# Designing a minibinder for a Cytophagales universal stress protein

The target is a universal stress protein from Cytophagales, or possibly one domain of it. Its binding site combines a largely hydrophobic patch of strands, the face of a neighbouring helix and the loops around them.

Target sequence: MSSQKTLVFPFSIENSYFESYAWAVELALRINARLLLFTTASSADVSQQVYHSLLAAHGYYLQHHPASAQRDLSAFREPLIASGDMVVELISFLRTHPTDVLILDASFTSRHAVKIQQIVRESAGAIVLPADGPEIPAATTDHFYDLLRRARLYKLPNNFFSSLARDRSAFNYLRKFFQQKAG

The binder has 70 residues and three helices, with a loop between the first two that runs along one of the target's strands.

Starting binder sequence: MSDDELGDKYNRGLTKEDRRRFRAIMRAQYLYVRQGGGDPEKFNRFLERLLSMSLSELEKLFKEMERRSQ

In silico complex, binder last:
């Protein structure tokens, strides 16, 4: 039995992140991982907006995953809010807090494309969620989680993101690759 | 570092009371859905209500909700 994995999900309230948030939370619950929610805010007022937005995002998750609400309350954590530039603060965080997997949505990889390889280098692995986002039925969501669980996420290569960022359908290739990862 | 220690470091100007409010509202949302309150319109009204409540009111509410779920 490996030790508990640490997942980091950077988000911005300026983007549509609710589906990616719900996916990250569900993955963390299914693999019994520690999920850290990372963002930045320019002021205390923006930090309040982060809290309110995240409460709405969590409500969205509960509405779409009501079976998960029958589980332990301890699965969820408050956001980590830094005061500087997202890329600078995220890299600083990753360098001082070992991270097994970064979960990056398409808006993040698009917004920070120039720095994405530098960011990914700071974790043992990373997952990039598809740009068309999941309006995914619960059964399909379970399928993605099962694929990721079987792929042993901690072995994903750091250059993995470069391939995914260029190809919106690359998530399907990833799923197939994980199913064949026995070699 | 514990989640509490990380939260103390990465809070960008929020008070400990703000953070306690957040956790209380999260717990109330969870209990609401667990008790069969998954209707989206009723859920959204419940969230709006929670956002207007004091920390003391929230703590009383979730204790009552926990009692009902026993």
């Amino acid at each position: 039995m490996s030790s508990q994995k640490t997942l980091v999900f950077p988000f911005s309230i300026e983007n549509s992140y609710f589906e990616s948030y719900a996916w990250a939370v569900e993955l963390a619950l299914r693999i019994n991982a520690r999920l850290l929610l990372f963002t930045t805010a320019s002021s205390a007022d923006v930090s309040q907006q982060v809290y309110h937005s995240l409460l709405a995002a969590h409500g969205y998750y509960l509405q779409h995953h009501p079976a998960s609400a029958q589980r332990d309350l301890s699965a969820f954590r408050e956001p980590l809010i830094a005061s500087g530039d997202m890329v600078v603060e995220l890299i600083s965080f990753l360098r001082t807090h070992p991270t097994d997997v970064l979960i990056l949505d398409a808006s993040f990889t698009s917004r920070h494309a120039v720095k994405i390889q530098q960011i990914v280098r700071e974790s043992a692995g990373a997952i990039v969620l598809p740009a068309d986002g999941p309006e995914i039925p619960a059964a399909t969501t379970d399928h993605f989680y099962d694929l990721l669980r079987r792929a042993r996420l901690y072995k994903l290569p750091n250059n993995f993101f470069s391939s995914l960022a260029r190809d919106r359908s690359a998530f399907n290739y990833l799923r197939k690759f994980f199913q064949q990862k026995a070699g | 570092m514990s989640d509490d220690e990380l939260g103390d470091k990465y809070n960008r100007g929020l008070t400990k009371e703000d953070r306690r409010r957040f956790r209380a509202i999260m717990r109330a949302q969870y209990l609401y859905v667990r008790q069969g309150g998954g209707d989206p319109e009723k859920f959204n009204r419940f969230l709006e209500r929670l956002l207007s409540m004091s920390l003391s009111e929230l703590e009383k509410l979730f204790k009552e909700m926990e009692r009902r779920s026993q």

All the structures and binding changes here are a computer model's predictions, not laboratory observations. Each round makes an edit to the best design so far, and the edit is carried forward only if predicted binding improves.

## The target's strands and neighbouring helix

Should D3->N be considered a gain-of-binding edit?

No, its predicted effect is neutral, so the starting design stays. D3, in the binder's first helix, forms salt bridges with the target's R34 and R77 and rests against the latter. Asparagine is similar in size but uncharged, and makes only a hydrogen bond to target R34. Binder Y10 also picks up contact with target H97. The salt bridges appear dispensable, as exposed ones often are when water competes for the charges.

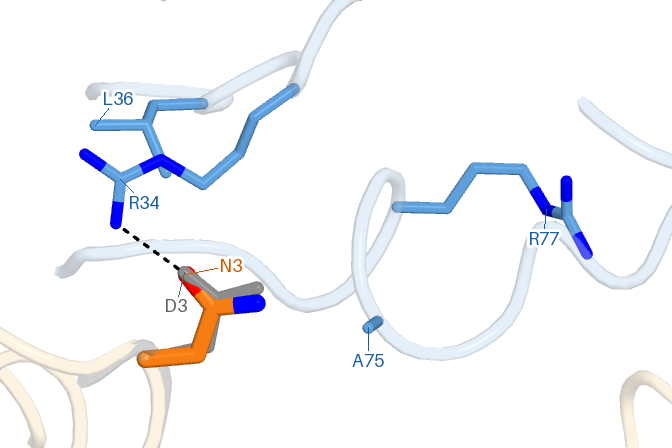
D3->N, with the old side chain in gray, the new one in orange and target residues R34, L36, A75 and R77 in blue. Throughout, dashed lines are the polar contacts of just the one model drawn; a bond that most other predictions lack is treated as absent in the text.

Would you keep the F22->S variant or drop it?

Drop it; predicted binding suffers badly. F22, in the binder's second helix, nestles among the target's Y51, L54, L55, F76, E78 and P79. With serine there, the binder can no longer be placed reliably on the target. A small polar side chain cannot cover this mostly hydrophobic surface, so the edit probably removes a main anchor.

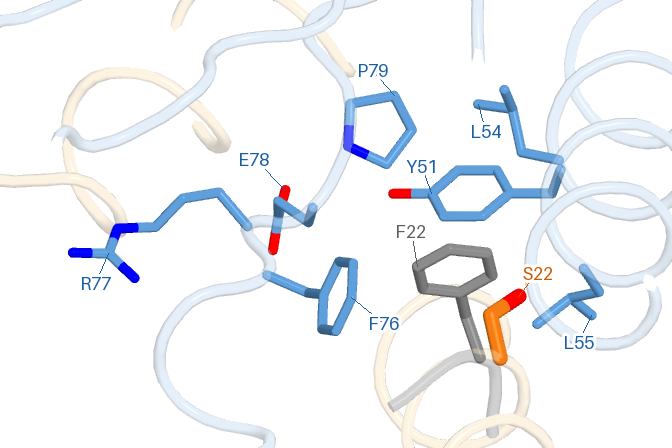
F22->S among target residues Y51, L54, L55, F76, E78 and P79.

Is the R12->K version a better binder than the best design so far?

No, it is predicted to be a poorer one. From the binder's loop, R12 hydrogen-bonds to the backbone of target A41 and S42 and lies against A41, S43, I81 and S83. Its own backbone bonds to target S47 and I81. Lysine preserves the charge but retains only the S47 bond and the S83 contact. Its narrower tip may hold the loop less securely in this design.

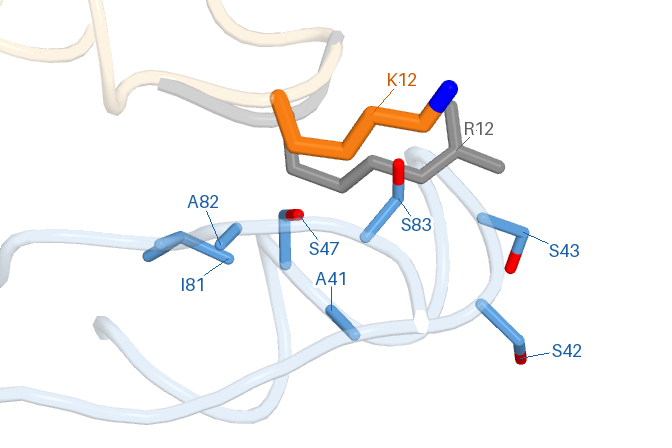
R12->K beside target residues A41, S42, S43, S47, I81 and S83.

Does M26->S impair binding to the target?

No, modelled binding is left intact, though without a gain the edit is set aside. M26, in the binder's second helix, leans on the target's L55, H58 and F76, which serine hardly reaches. These contacts seem to contribute little, although they lie just one helical turn from binder F22.

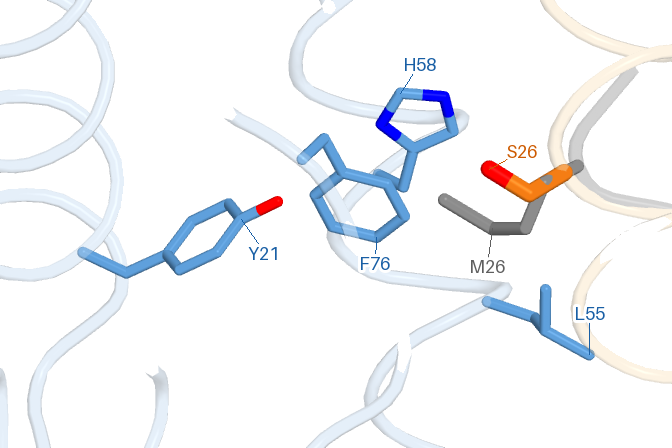
M26->S with target residues Y21, L55, H58 and F76.

Does Y10->Q count as a gain-of-binding edit?

No, it brings a large predicted loss. Y10, in the binder's loop, covers the target's F38, L80, I81, A82 and F93 while its backbone pairs with that of I81. The glutamine variant yields no trustworthy bound arrangement. A flexible polar amide is presumably a poor substitute for a ring on this hydrophobic patch.

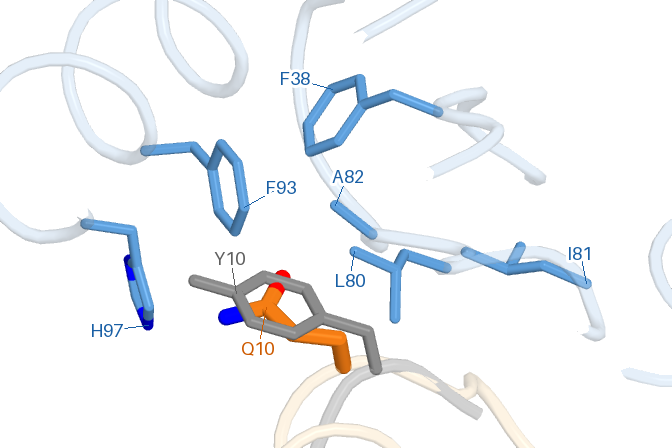
Y10->Q with target residues F38, L80, I81, A82, F93 and H97.

## The far end of the binder's second helix

Is the binder edit R34->D one to keep or to drop?

Either would do; computed binding hardly shifts, and arginine stays. The binder's R34 only grazes target A69 and Q70, and aspartate finds no lasting partner. Elsewhere, binder Y10 gains contact with target H97 and binder L47 with target A56, while binder F22 loses target L54. The charge reversal is probably tolerated because this position is so loosely engaged.

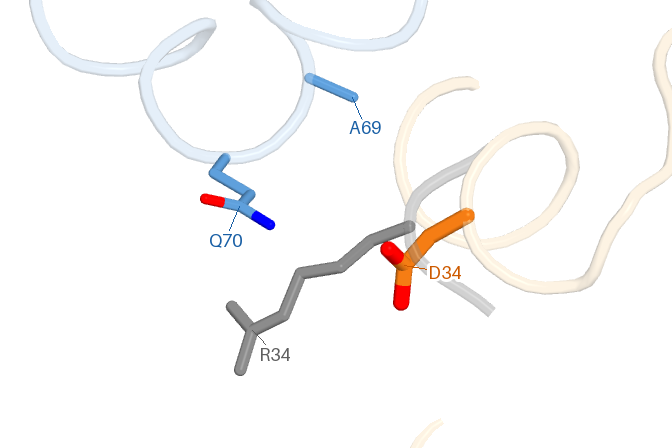
The binder's R34->D near target residues A69 and Q70.

Does Y30->T make a better binder than the best design so far?

Yes, it is predicted to be far better, and T30 is carried forward. The binder's Y30 hydrogen-bonds to the backbone of target A69 and R71 and touches A69 and L73. Threonine gives up those bonds but still touches both A69 and L73, and the binder's R34 now bonds to the A69 backbone. The smaller side chain may let this end of the helix settle more comfortably against the target.

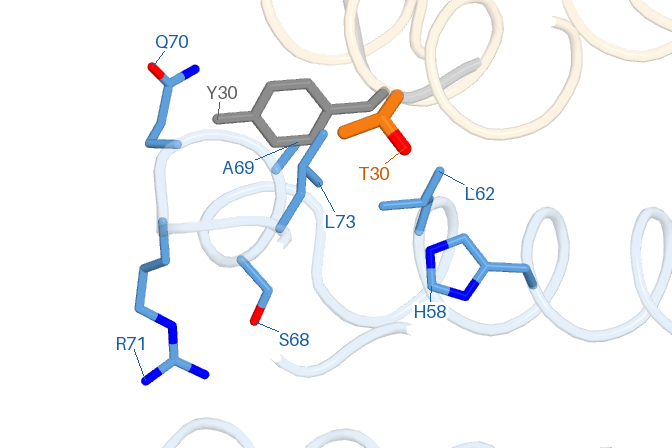
Y30->T with target residues H58, L62, A69, R71 and L73.

## The binder's loop and the start of its second helix

Does F22->I weaken binding to the target?

Yes, binding is expected to be severely impaired. Isoleucine at this binder position still reaches the target's Y51 and L55, but loses the ring's contacts with L54, F76, E78 and P79. Taken with the serine result, this suggests that the site needs a hydrophobic group broad enough to span from the target's helix to the facing loop.

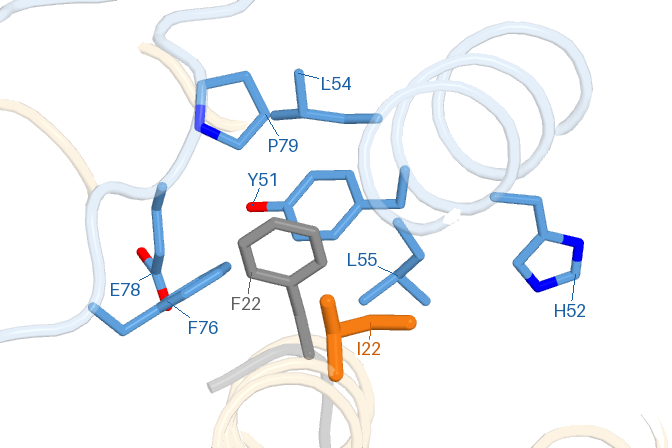
F22->I among target residues Y51, L54, L55, F76, E78 and P79.

Should L14->Y be considered a gain-of-binding variant?

No, it is neutral in the prediction, and leucine remains. Both side chains reach from the binder's loop to target S47, Q48 and Y51, and tyrosine adds a hydrogen bond to the Q48 backbone. Binder M1 gains contact with target H97 and binder F22 with target R77, but binder N11 and R12 lose their backbone bonds to target I81. The gains and losses may cancel.

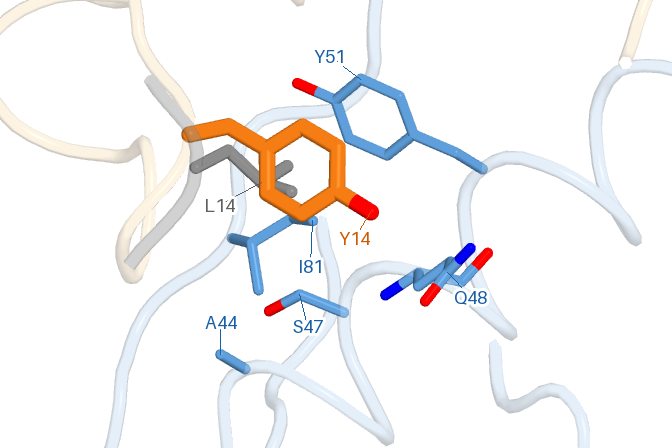
L14->Y beside target residues S47, Q48, Y51 and I81.

Would you keep Y10->W or let it go?

Either way, predicted binding is about the same, so tyrosine stays. Tryptophan in the binder's loop loses target F38 but preserves the contacts with L80, I81, A82, F93 and H97, along with the backbone bond to I81. Another large aromatic face apparently covers the patch just as well.

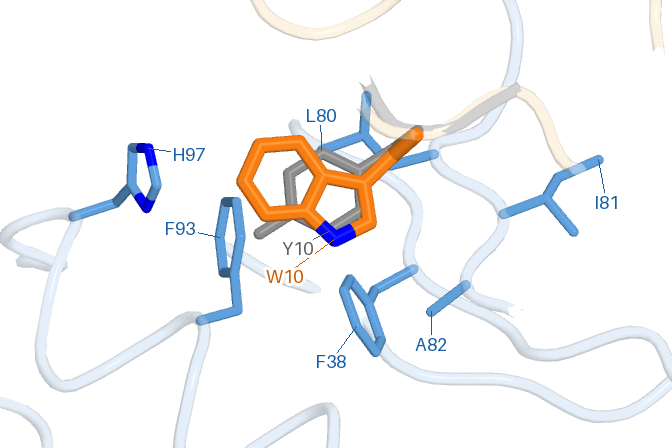
Y10->W with target residues F38, L80, I81, A82, F93 and H97.

Does the D18->E version bind better than the best design so far?

No, it is modelled as a far poorer binder. Aspartate and glutamate both hydrogen-bond to target Q48 from the binder's second helix. With glutamate, binder N11 and R12 lose their backbone bonds to target I81, and binder F22 trades target L54 for H52. The longer side chain may nudge the binder out of position. However, L14->Y loses the same backbone bonds without penalty, so the contacts do not fully explain the drop.

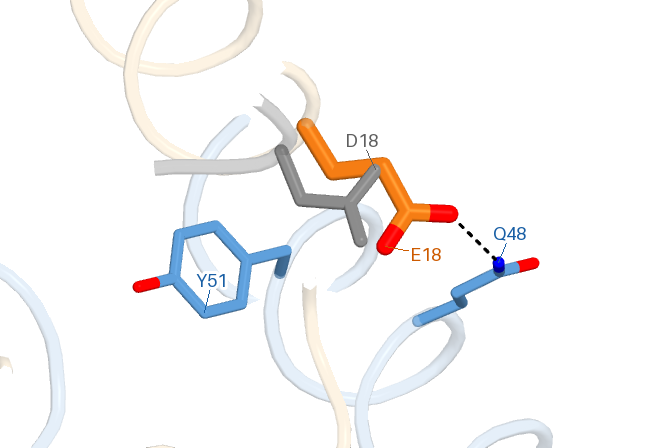
D18->E next to target residues Q48 and Y51.

Does Y10->V impair binding?

Yes, predicted binding is impaired. Valine holds on to target L80, I81 and A82 and keeps the backbone bond, but falls short of F38, F93 and H97. Binder L6 shifts from target L36 to F93, and binder M1 loses its backbone bond to target R34. Valine is hydrophobic but probably too small for the patch.

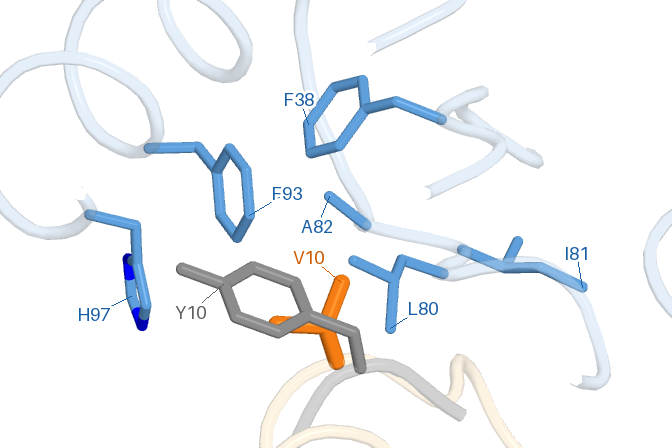
Y10->V with target residues F38, L80, I81, A82, F93 and H97.

## The binder's first helix and adjoining loop

Is D3->E a gain-of-binding edit?

No, computed binding is essentially unchanged, and the edit is not retained. Glutamate reproduces the binder aspartate's salt bridges to target R34 and R77 and still lies against R77. Those long, flexible arginines can probably accommodate the extra length, whereas the same substitution is costly at binder position 18.

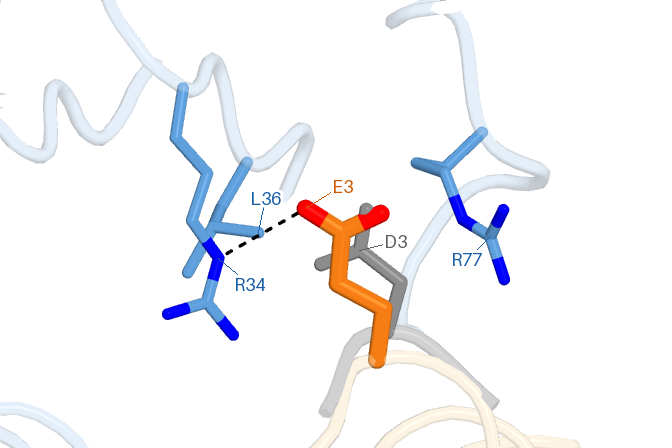
D3->E near target residues R34, L36 and R77.

Should the Y10->M variant be kept or dropped?

Drop it; binding is expected to suffer. Methionine reaches target F38, L80, A82 and F93 and keeps the backbone bond to I81, but no longer presses against I81 or H97. Binder N11 also loses its backbone bond to target I81. Since only tryptophan matches tyrosine among the replacements tried, a broad, rigid ring seems to matter beyond hydrophobicity alone.

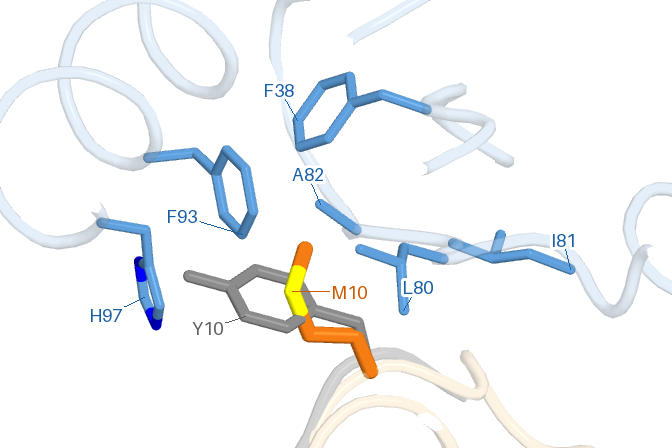
Y10->M with target residues F38, L80, I81, A82, F93 and H97.

With binder T30 in place, is the R12->K version better than the best design so far?

No, the two are predicted to be on par, and arginine stays. Lysine again lacks the bonds to the backbone of target A41 and S42. This time it keeps the contacts with target A41, S43, I81 and S83 and the backbone bonds to S47 and I81, and adds a hydrogen bond to S83. The contrast with the earlier round suggests that a well-seated loop matters more than arginine itself.

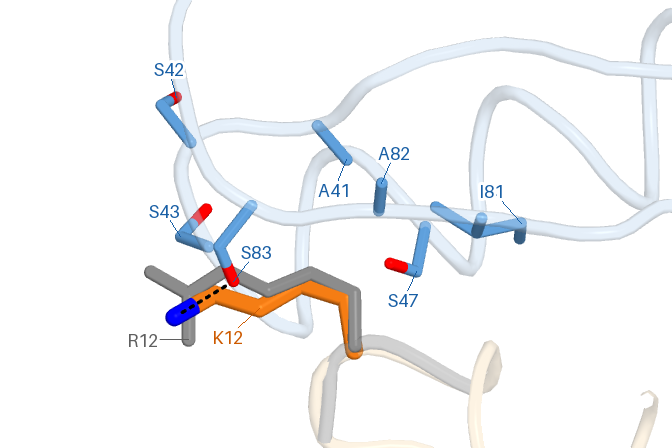
R12->K beside target residues A41, S42, S43, S47, I81 and S83.

Does D3->N impair binding now that the binder carries T30?

No, it improves predicted binding, and N3 joins the best design so far. Asparagine again exchanges the salt bridges for a hydrogen bond to target R34, but now stays against target R77. Binder M1 gains contact with target H97 and binder L6 with target F93, while binder Y10 no longer rests on target I81 and binder R19 comes near the like-charged target R77. A snugger first helix may account for the benefit, though the contacts do not show why distant T30 should make the difference.

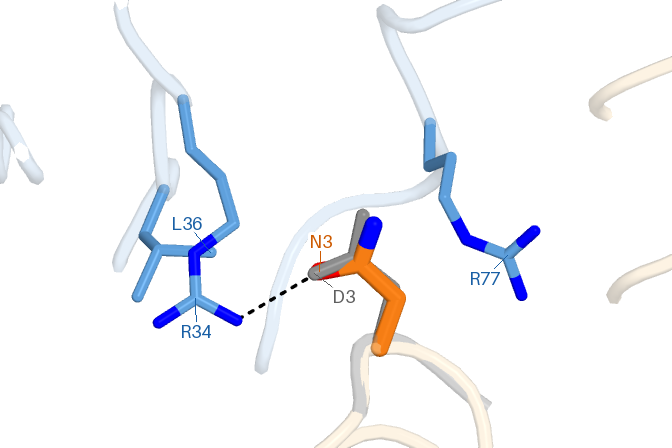
D3->N near target residues R34, L36 and R77.

## Along the target's helix and its flanking loops

Should M26->F be regarded as a gain-of-binding edit?

No, it loses a great deal of predicted binding. The binder's M26 touches target H58 and F76, whereas phenylalanine touches H58 and R77. Binder D4 loses a salt bridge to target R77 and binder L6 loses target F93, although binder R19 is no longer close to that arginine's like charge. Because serine is tolerated here in the starting design, the likely problem is a rigid ring crowding the target's loop.

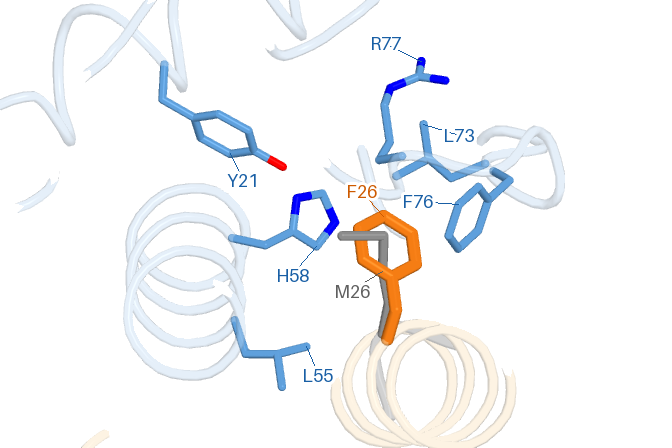
M26->F with target residues L55, H58, L73, F76 and R77.

Would you keep G13->Q or drop it?

Drop it; modelled binding suffers. G13, in the binder's loop, merely brushes target A44. Glutamine lies against target S43 and A44 and bonds to the backbone of A41, S43 and A44. Binder N11 gains hydrogen bonds to the backbone of target P79 and I81, and binder D18 regains its bond to target Q48. Yet binder Y10 and N11 lose their backbone pairing with target I81, and binder L6 leaves target F93. The new bonds may come at the price of distorting a loop that glycine allows to fit.

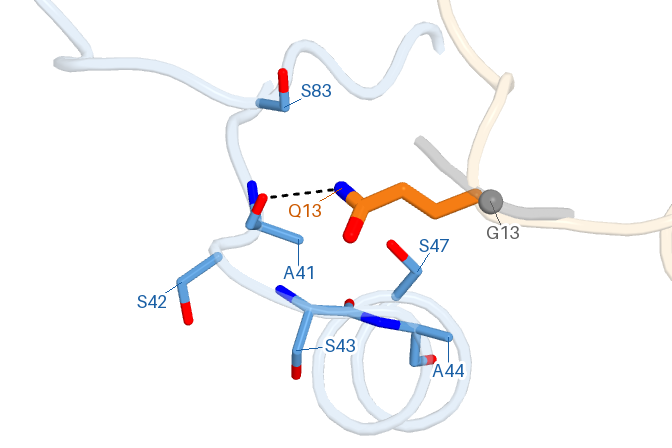
G13->Q beside target residues A41, S42, S43, A44 and S47.

## The whole interface

The best design overall is D3->N/Y30->T, which is predicted to bind far better than the starting design.

Final binder sequence: MSNDELGDKYNRGLTKEDRRRFRAIMRAQTLYVRQGGGDPEKFNRFLERLLSMSLSELEKLFKEMERRSQ

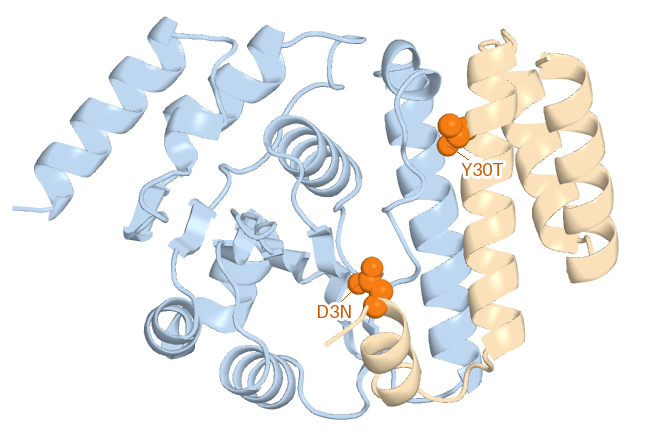
The whole final complex, with the target in pale blue, the binder in pale orange and the side chains changed by D3->N/Y30->T as orange spheres.

What does this target want from a binder?

The predictions favor two aromatic anchors. Binder position 10 needs a large ring, tyrosine or tryptophan, over the target's L80, A82, F93 and H97. Binder position 22 does best with phenylalanine, reaching from target Y51, L54 and L55 across to E78 and P79. Between the anchors, the favored binder loop pairs its backbone with target I81 and has glycine at 13, leucine or tyrosine at 14, and arginine at 12, where lysine is tolerated only alongside T30.

At the ends of the interface, the predictions favor compact threonine over tyrosine at binder position 30, next to target A69. With that in place, they prefer neutral asparagine to an acidic residue at binder position 3, despite the target arginines nearby.

They argue against polar or aliphatic replacements for either anchor, lengthening binder D18 to glutamate, phenylalanine at binder position 26 and glutamine at position 13. Extra hydrogen bonds and salt bridges appear to count for less than well-fitted rings and an undistorted backbone.